# Editing an antibody Fv against CopZ

The target was the copper resistance protein CopZ from Pseudomonadota: MPTFDVRGMTCGHCVKAVTASIHELDPAARVDVDLAGGVVKVESDRPAEAIANAIVEAGYEARPVS

The starting Fv, with heavy (HC) and light (LC) chains each numbered sequentially: VH: EVQLVESGGGLVQPGGSLRLSCAASGFTLNNVKMNWVRQAPGKGLEWVSYINTSIGITYYADSVKGRFTISRDNAKNSLYLQMNSLRAEDTAVYYCARLMPPGADNRQYGHWGQGTLVTVSS VL: DIQLTQSPSSLSASVGDRVTITCQASQDDDFILNWYQQKPGKAPKLLIYDDSTLKTGVPSRFSGSGSGTDFTFTISSLQPEDIATYYCQQDNGTPPLTFGGGTKVEIK

Predicted starting complex, target first:
Amino acid sequence: MPTFDVRGMTCGHCVKAVTASIHELDPAARVDVDLAGGVVKVESDRPAEAIANAIVEAGYEARPVS
Amino acid sequence: EVQLVESGGGLVQPGGSLRLSCAASGFTLNNVKMNWVRQAPGKGLEWVSYINTSIGITYYADSVKGRFTISRDNAKNSLYLQMNSLRAEDTAVYYCARLMPPGADNRQYGHWGQGTLVTVSS
Amino acid sequence: DIQLTQSPSSLSASVGDRVTITCQASQDDDFILNWYQQKPGKAPKLLIYDDSTLKTGVPSRFSGSGSGTDFTFTISSLQPEDIATYYCQQDNGTPPLTFGGGTKVEIK
Repeated sequence: MPTFDVRGMTCGHCVKAVTASIHELDPAARVDVDLAGGVVKVESDRPAEAIANAIVEAGYEARPVS
Repeated sequence: EVQLVESGGGLVQPGGSLRLSCAASGFTLNNVKMNWVRQAPGKGLEWVSYINTSIGITYYADSVKGRFTISRDNAKNSLYLQMNSLRAEDTAVYYCARLMPPGADNRQYGHWGQGTLVTVSS
Repeated sequence: DIQLTQSPSSLSASVGDRVTITCQASQDDDFILNWYQQKPGKAPKLLIYDDSTLKTGVPSRFSGSGSGTDFTFTISSLQPEDIATYYCQQDNGTPPLTFGGGTKVEIK
């Protein structure tokens, strides 16, 4: 449901890196990464800001889409 | 320029305690993933501990679980490793590091400090 | 945990030689592989990340290749300043991180 515009995902390992970082915050989250589109969708109870920070901590730029 | 500077190493007897510090500059420690890595004399690199500073999640190598504690102080922009119940096999140079995340191309990553030597000996 | 086995543990080569180091993982877990150079008395320096990407400022004689469980690090033309120990390192997005045992490179 919450969607994030993500920049800097430049390699094939990025899906696992983003997913792992979000799962560190919320292990139950469902994460869908569209690498080509630069979009990450996350089903989670955590605030969008915390999820965006998890993506930033994985090494990327992230903004919630509103 | 990113810099990491370790301090606090020294000579300590088995069973003793020591607190290592890592002062960071060129970035803030409030939303980062940081590691301690050690290297025994003449040996290879061994990962020791990890912290995600934004959410406080920590991990430890099995060899140090229950004896070592990683922490940080955001106001001092510093990372710490509290080492208790030290053993001879903990003798090593200890590095703090901000490792390169998968897929990132960012000058903030891939940096290591110079290391600080911990010697555990009678 | 993923274990990394580097081969050889040491080697000696002449200036200008092609040097090849291998790193074999105990299992394929869609991890990335990095390569570090460590000179005596210094901290490790990242040369190659994401299996094959050269870090900015690293000379083009260094390269990495491979995937899955089998990875190779190459120095196309060994220089005197390349005397060091080289380590592979894996990262699958979560700890534990693991390092290979290292390969010591000397000039004969």

All structures were computed rather than measured, so every effect on binding is a prediction.

## 1. HC K33T

HC K33T, in CDR-H1, was predicted to be strongly deleterious relative to the starting design. The lysine had hydrogen-bonded to target S21, formed a salt bridge with target E24 and rested against target E57. The mutant could not be placed reliably on CopZ, plausibly because threonine has neither the reach nor the charge for this acidic patch. The starting design remained the incumbent.

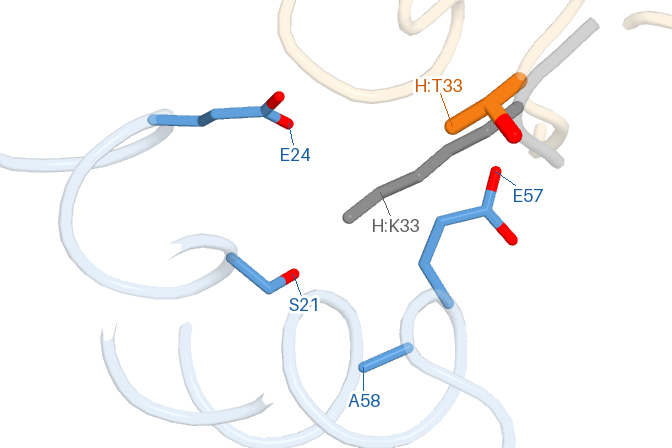
HC K33T beside target S21, E24, E57 and A58, with the old side chain gray, the new one orange and target residues blue. Here and below, any dashes link polar atoms that lie close in one sampled model; the text counts only contacts that most of the models share.

## 2. HC N31P

HC N31P, also in CDR-H1, was predicted to be beneficial. Asparagine had only grazed target E57, whereas proline packed against both N53 and E57 on a target helix. Its compact ring probably offered that helix a better-fitting surface and may also have stiffened the loop. This mutant became the incumbent.

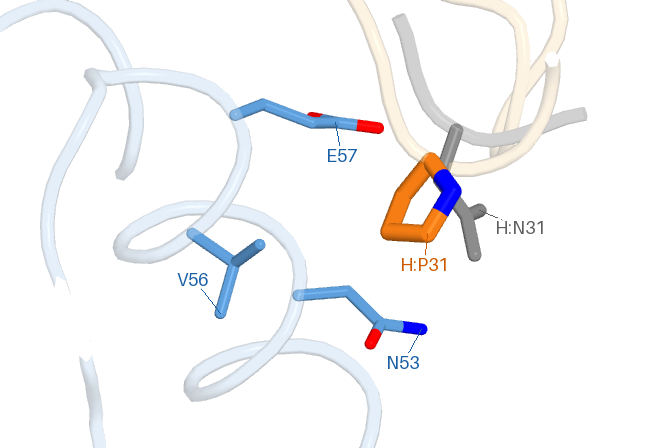
HC N31P with target N53, V56 and E57.

## 3. HC K33R

The prediction for HC K33R was deleterious. Arginine preserved the positive charge, yet no dependable pose emerged to show whether it kept lysine's contacts with target S21, E24 and E57. Charge alone was apparently insufficient, and the shape of the charged group may have mattered too. Lysine stayed.

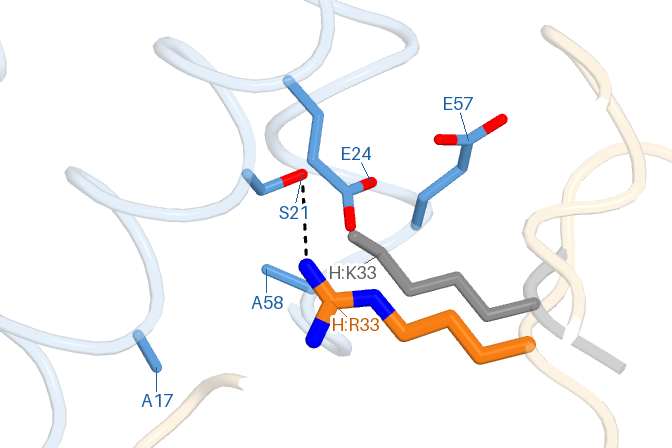
HC K33R among target A17, S21, E24, E57 and A58.

## 4. HC N52S

In CDR-H2, HC N52S was predicted to be deleterious. Asparagine had linked target E24 and E57 through hydrogen bonds, but the shorter serine reached only E57. The backbones of HC T53 and S54 gained bonds to target E57 and HC Y59 met target E24, while LC D51 lost its bond to target H13. The gains seemingly did not make up for the losses, and the edit was dropped.

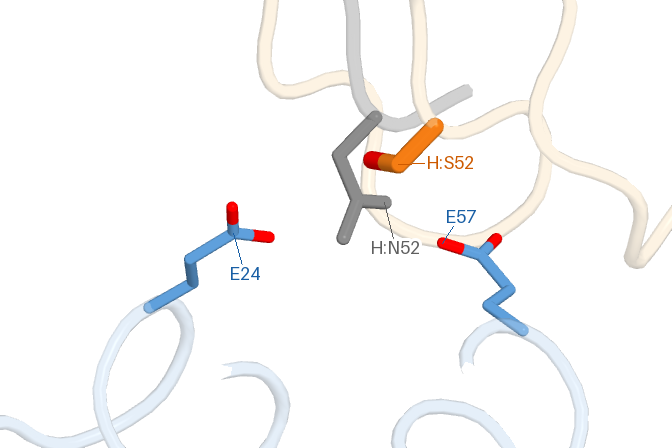
HC N52S with target E24 and E57.

## 5. HC I55Y

A beneficial effect was predicted for HC I55Y, in CDR-H2. Isoleucine had lain against target E24 and L25; tyrosine spanned from target L25 to A50, suggesting that its larger ring suited these nonpolar residues. Nearby, HC P31 gained packing with target V56, the HC S54 backbone bonded to target E57, and HC N52 exchanged its hydrogen bond to that glutamate for packing. The edit joined HC N31P in the incumbent.

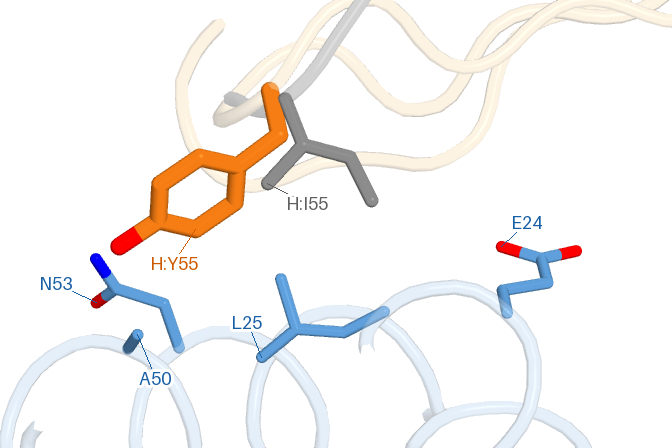
HC I55Y near target E24, L25, A50 and N53.

## 6. HC P101E

HC P101E, in CDR-H3, was predicted to be deleterious and was not kept. Proline had contacted target A58 and G59, while glutamate held only A58 and found no charged partner. Reduced packing, a looser loop or the unpaired charge could each have contributed.

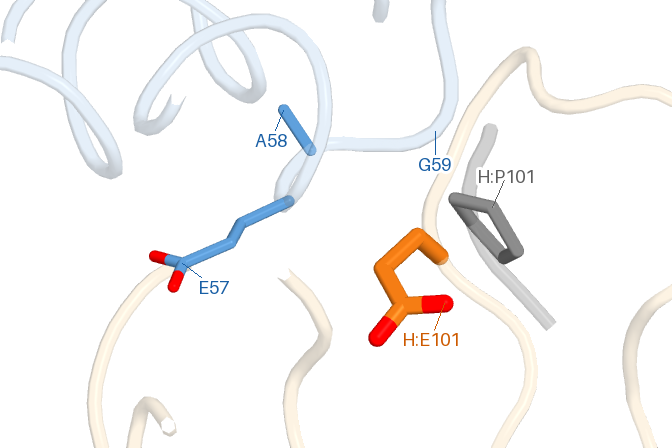
HC P101E beside target E57, A58 and G59.

## 7. HC V32Y

HC V32Y, in CDR-H1, carried a strongly deleterious prediction. Valine had just brushed target E57, and tyrosine made no consistent target contact. HC P31 lost its packing on target N53, although HC Y55, G103 and A104 gained contacts. The bulky ring may have disturbed CDR-H1, but the contacts did not explain so large a penalty. Valine was retained.

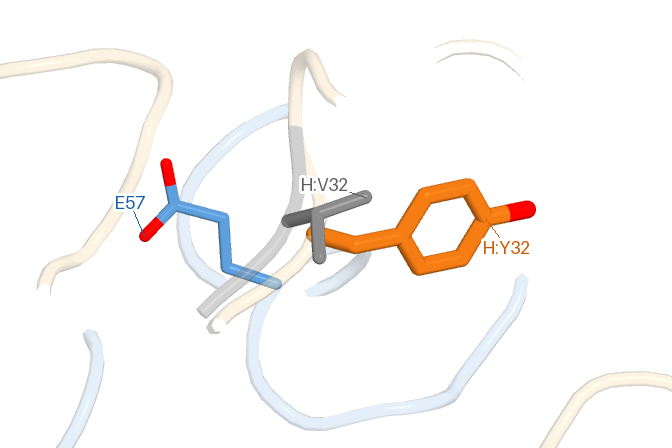
HC V32Y with target E57.

## 8. HC K33Y

HC K33Y was predicted to be strongly deleterious, leaving the incumbent unchanged. The mutant had no trustworthy bound pose. A neutral ring cannot reproduce lysine's salt bridge with target E24, and it may have fitted poorly beside target S21 and E57.

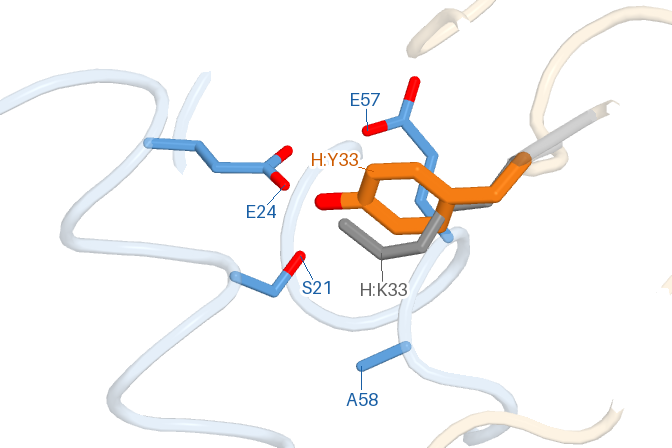
HC K33Y laid onto the earlier design's pose, with target S21, E24, E57 and A58.

## 9. HC N52S

Repeated on the incumbent that now carried HC Y55, HC N52S was predicted to be strongly deleterious. This time serine kept the hydrogen bond to target E24 but gave up packing on target E57. HC P31 also lost target E57, and HC P102 lost target H13 and Y60. In both backgrounds, serine appeared too short to engage the two glutamates together. It was again discarded.

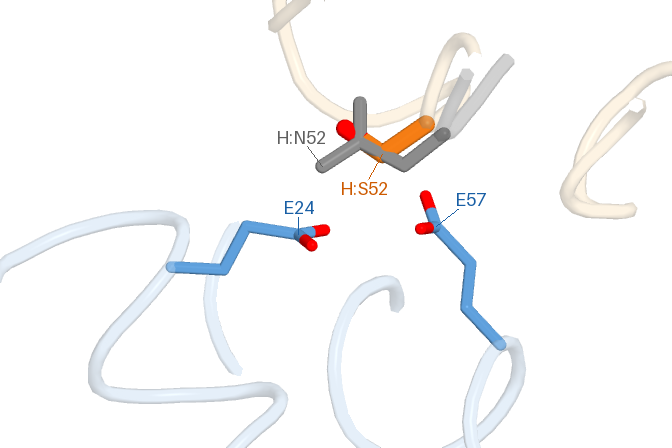
HC N52S shown against target E24 and E57.

## 10. HC N52F

A strongly deleterious effect was predicted for HC N52F. Phenylalanine's side chain cannot donate the hydrogen bond that asparagine gave target E24, and the mutant's placement on CopZ was uncertain. Extra size without a polar group seemed ill suited to this acidic site, and the incumbent stood.

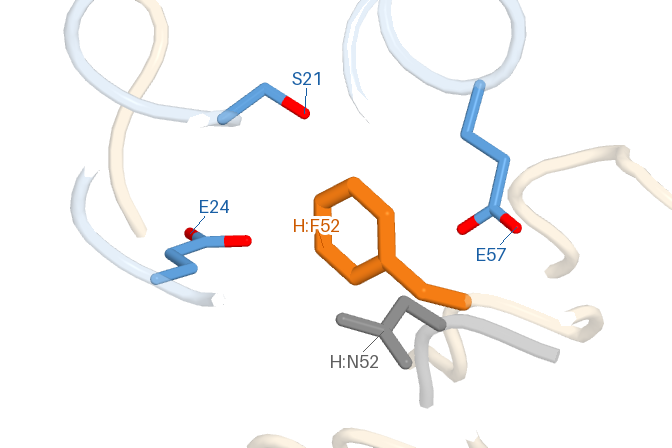
HC N52F near target S21, E24 and E57.

## 11. HC K33W

HC K33W was predicted to be strongly deleterious and was set aside. No reliable complex emerged, so new contacts could not be assigned. As with tyrosine, a likely cause was that a rigid, uncharged ring replaced the flexible partner of target S21 and E24.

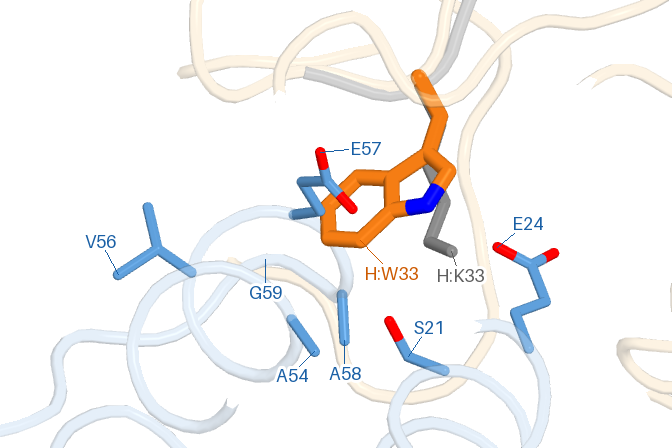
HC K33W laid onto the earlier design's pose, with target residues including S21, E24, E57 and A58.

## 12. HC K33R

On the newer incumbent, HC K33R was predicted to be strongly deleterious. Arginine hydrogen-bonded to target S21 and the target E57 backbone and still packed on E57, but it lacked lysine's salt bridge with target E24. HC P102 also lost target H13, amid other shifts. The broad guanidinium group may have been unable to place its charge where lysine did. The edit was rejected.

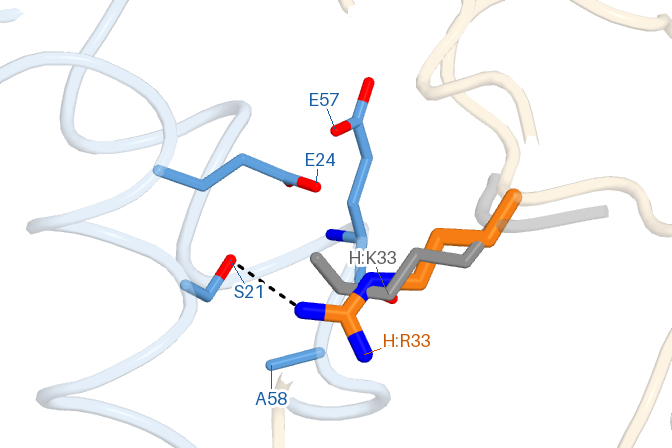
HC K33R with target S21, E24, E57 and A58.

## 13. HC N52K

HC N52K was predicted to be beneficial. Asparagine had hydrogen-bonded to target E24 and packed on target E57. Lysine kept that packing, formed a salt bridge with E24 and bonded to both the side chain and backbone of target S21. Its length and charge apparently outweighed the packing lost between HC Y50 and target E24 and between HC P101 and target A58. The incumbent became HC N31P+N52K+I55Y.

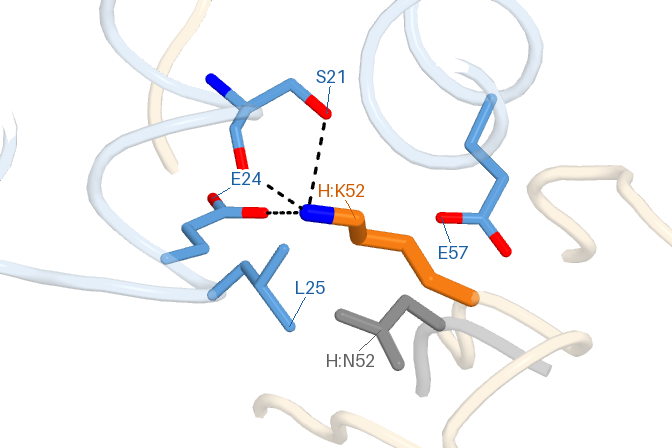
HC N52K among target S21, E24, L25 and E57.

## 14. HC I57A

Trimming a CDR-H2 side chain with HC I57A was predicted to be strongly deleterious. Isoleucine had covered target E24 and L25, whereas alanine scarcely reached E24. HC K52 also lost its bond to the target S21 backbone, and HC Y55 lost target A50. The isoleucine, which was retained, probably supported its neighbors as well as supplying contact itself.

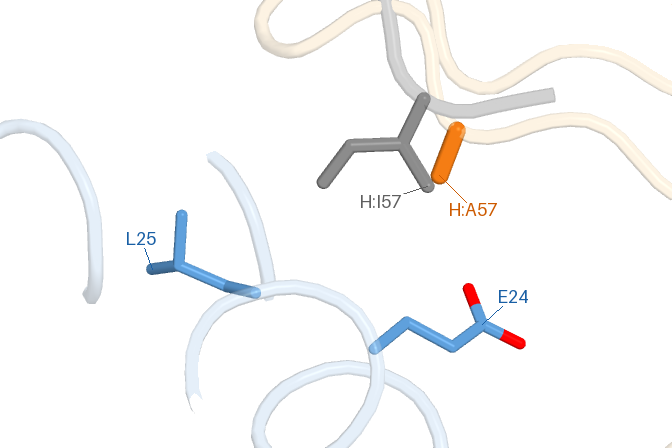
HC I57A beside target E24 and L25.

## 15. HC Y55H

For HC Y55H, the prediction was strongly deleterious. Tyrosine had packed on target A50; histidine touched target L25, A50, A54 and E57 and added hydrogen bonds. However, HC K52 lost its bond to the target S21 backbone, and HC S54 switched a bond from target E57 to N53. These shifts did not clearly account for the penalty, but more contacts did not mean a better design. Tyrosine stayed.

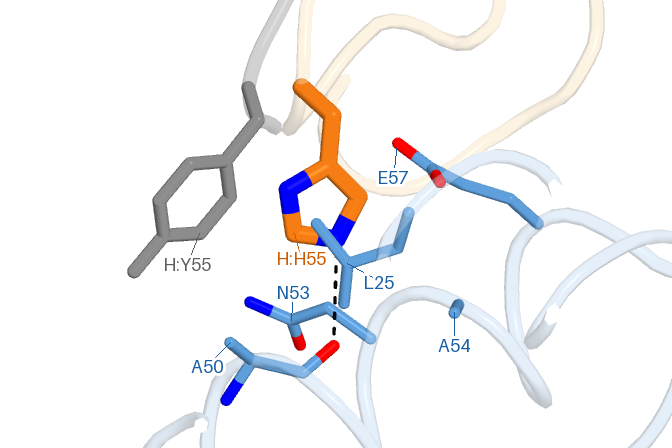
HC Y55H with target L25, A50, N53, A54 and E57.

## 16. LC G93F

LC G93F, in CDR-L3, was predicted to be beneficial. Glycine had only skimmed target A17 and A20, while phenylalanine lay against target H13, K16 and A17, probably filling unused space along that helix. LC D29 lost its salt bridge with target K16, but the LC D30 backbone bonded to that lysine, and HC Y50 regained packing on target E24. The edit was carried forward.

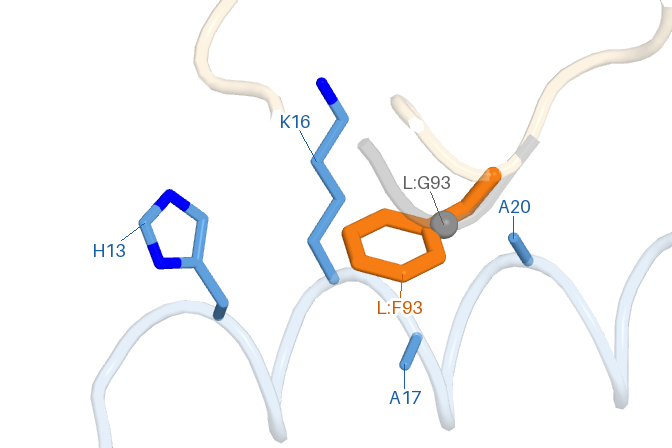
LC G93F alongside target H13, K16, A17 and A20.

## 17. HC K33F

HC K33F was predicted to be deleterious and was not adopted. By now HC K33 made only glancing contact with target E57, as did phenylalanine. Nevertheless, HC K52 lost its bond to the target S21 backbone, and HC S54 traded a bond to target E57 for one to N53. HC K33 may therefore have helped keep its neighbors in place even without its own salt bridge.

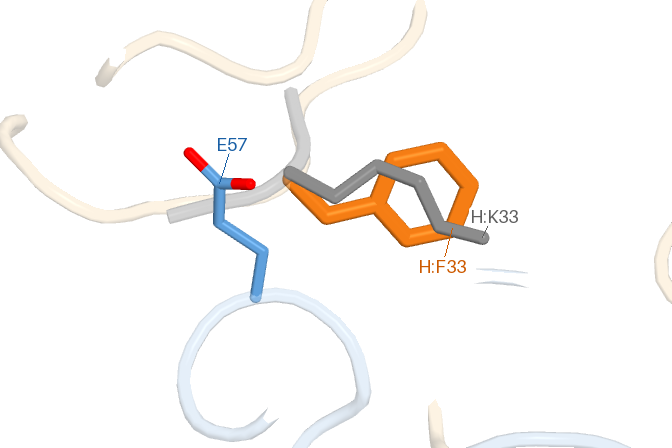
HC K33F next to target E57.

## The final design

The best design was HC N31P+N52K+I55Y + LC G93F. Together these edits were predicted to be strongly beneficial relative to the start, and the interface was modeled with confidence.

Its sequence was: VH: EVQLVESGGGLVQPGGSLRLSCAASGFTLNPVKMNWVRQAPGKGLEWVSYIKTSYGITYYADSVKGRFTISRDNAKNSLYLQMNSLRAEDTAVYYCARLMPPGADNRQYGHWGQGTLVTVSS VL: DIQLTQSPSSLSASVGDRVTITCQASQDDDFILNWYQQKPGKAPKLLIYDDSTLKTGVPSRFSGSGSGTDFTFTISSLQPEDIATYYCQQDNFTPPLTFGGGTKVEIK

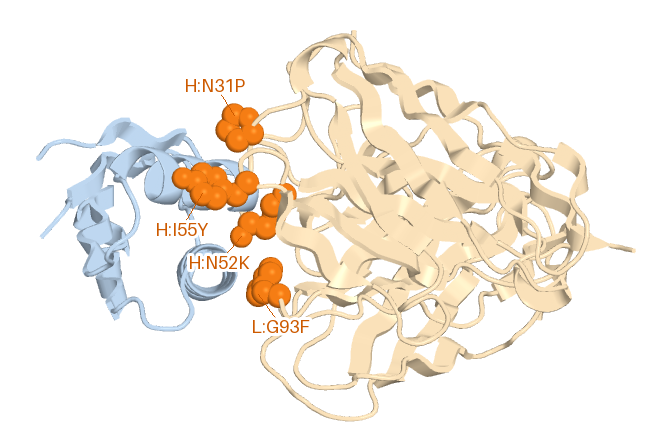
The whole final complex, with the target pale blue, the binder pale orange and side chains that differ from the start as orange spheres.

## What CopZ wanted from a binder

At target S21, E24 and E57, the predictions favored a long, positively charged hydrogen-bond donor, HC K52, supported by hydrogen bonds from HC Y50, T53 and S54. They also favored lysine at HC 33 over every replacement tried, even after its direct contacts had faded.

Around this polar center they favored close packing: proline at HC 31 against target N53, V56 and E57, tyrosine at HC 55 against target L25 and A50, and isoleucine at HC 57 against target E24 and L25. At LC 93, an aromatic ring suited target H13, K16 and A17, a stretch also held by LC D29, D30 and I32 and HC P102. HC P101, P102, G103 and Y109 engaged the target loops at T10, G59 and Y60.

The predictions argued against threonine, arginine or aromatic rings at HC 33, serine or phenylalanine at HC 52, tyrosine at HC 32, histidine at HC 55, alanine at HC 57 and glutamate at HC 101.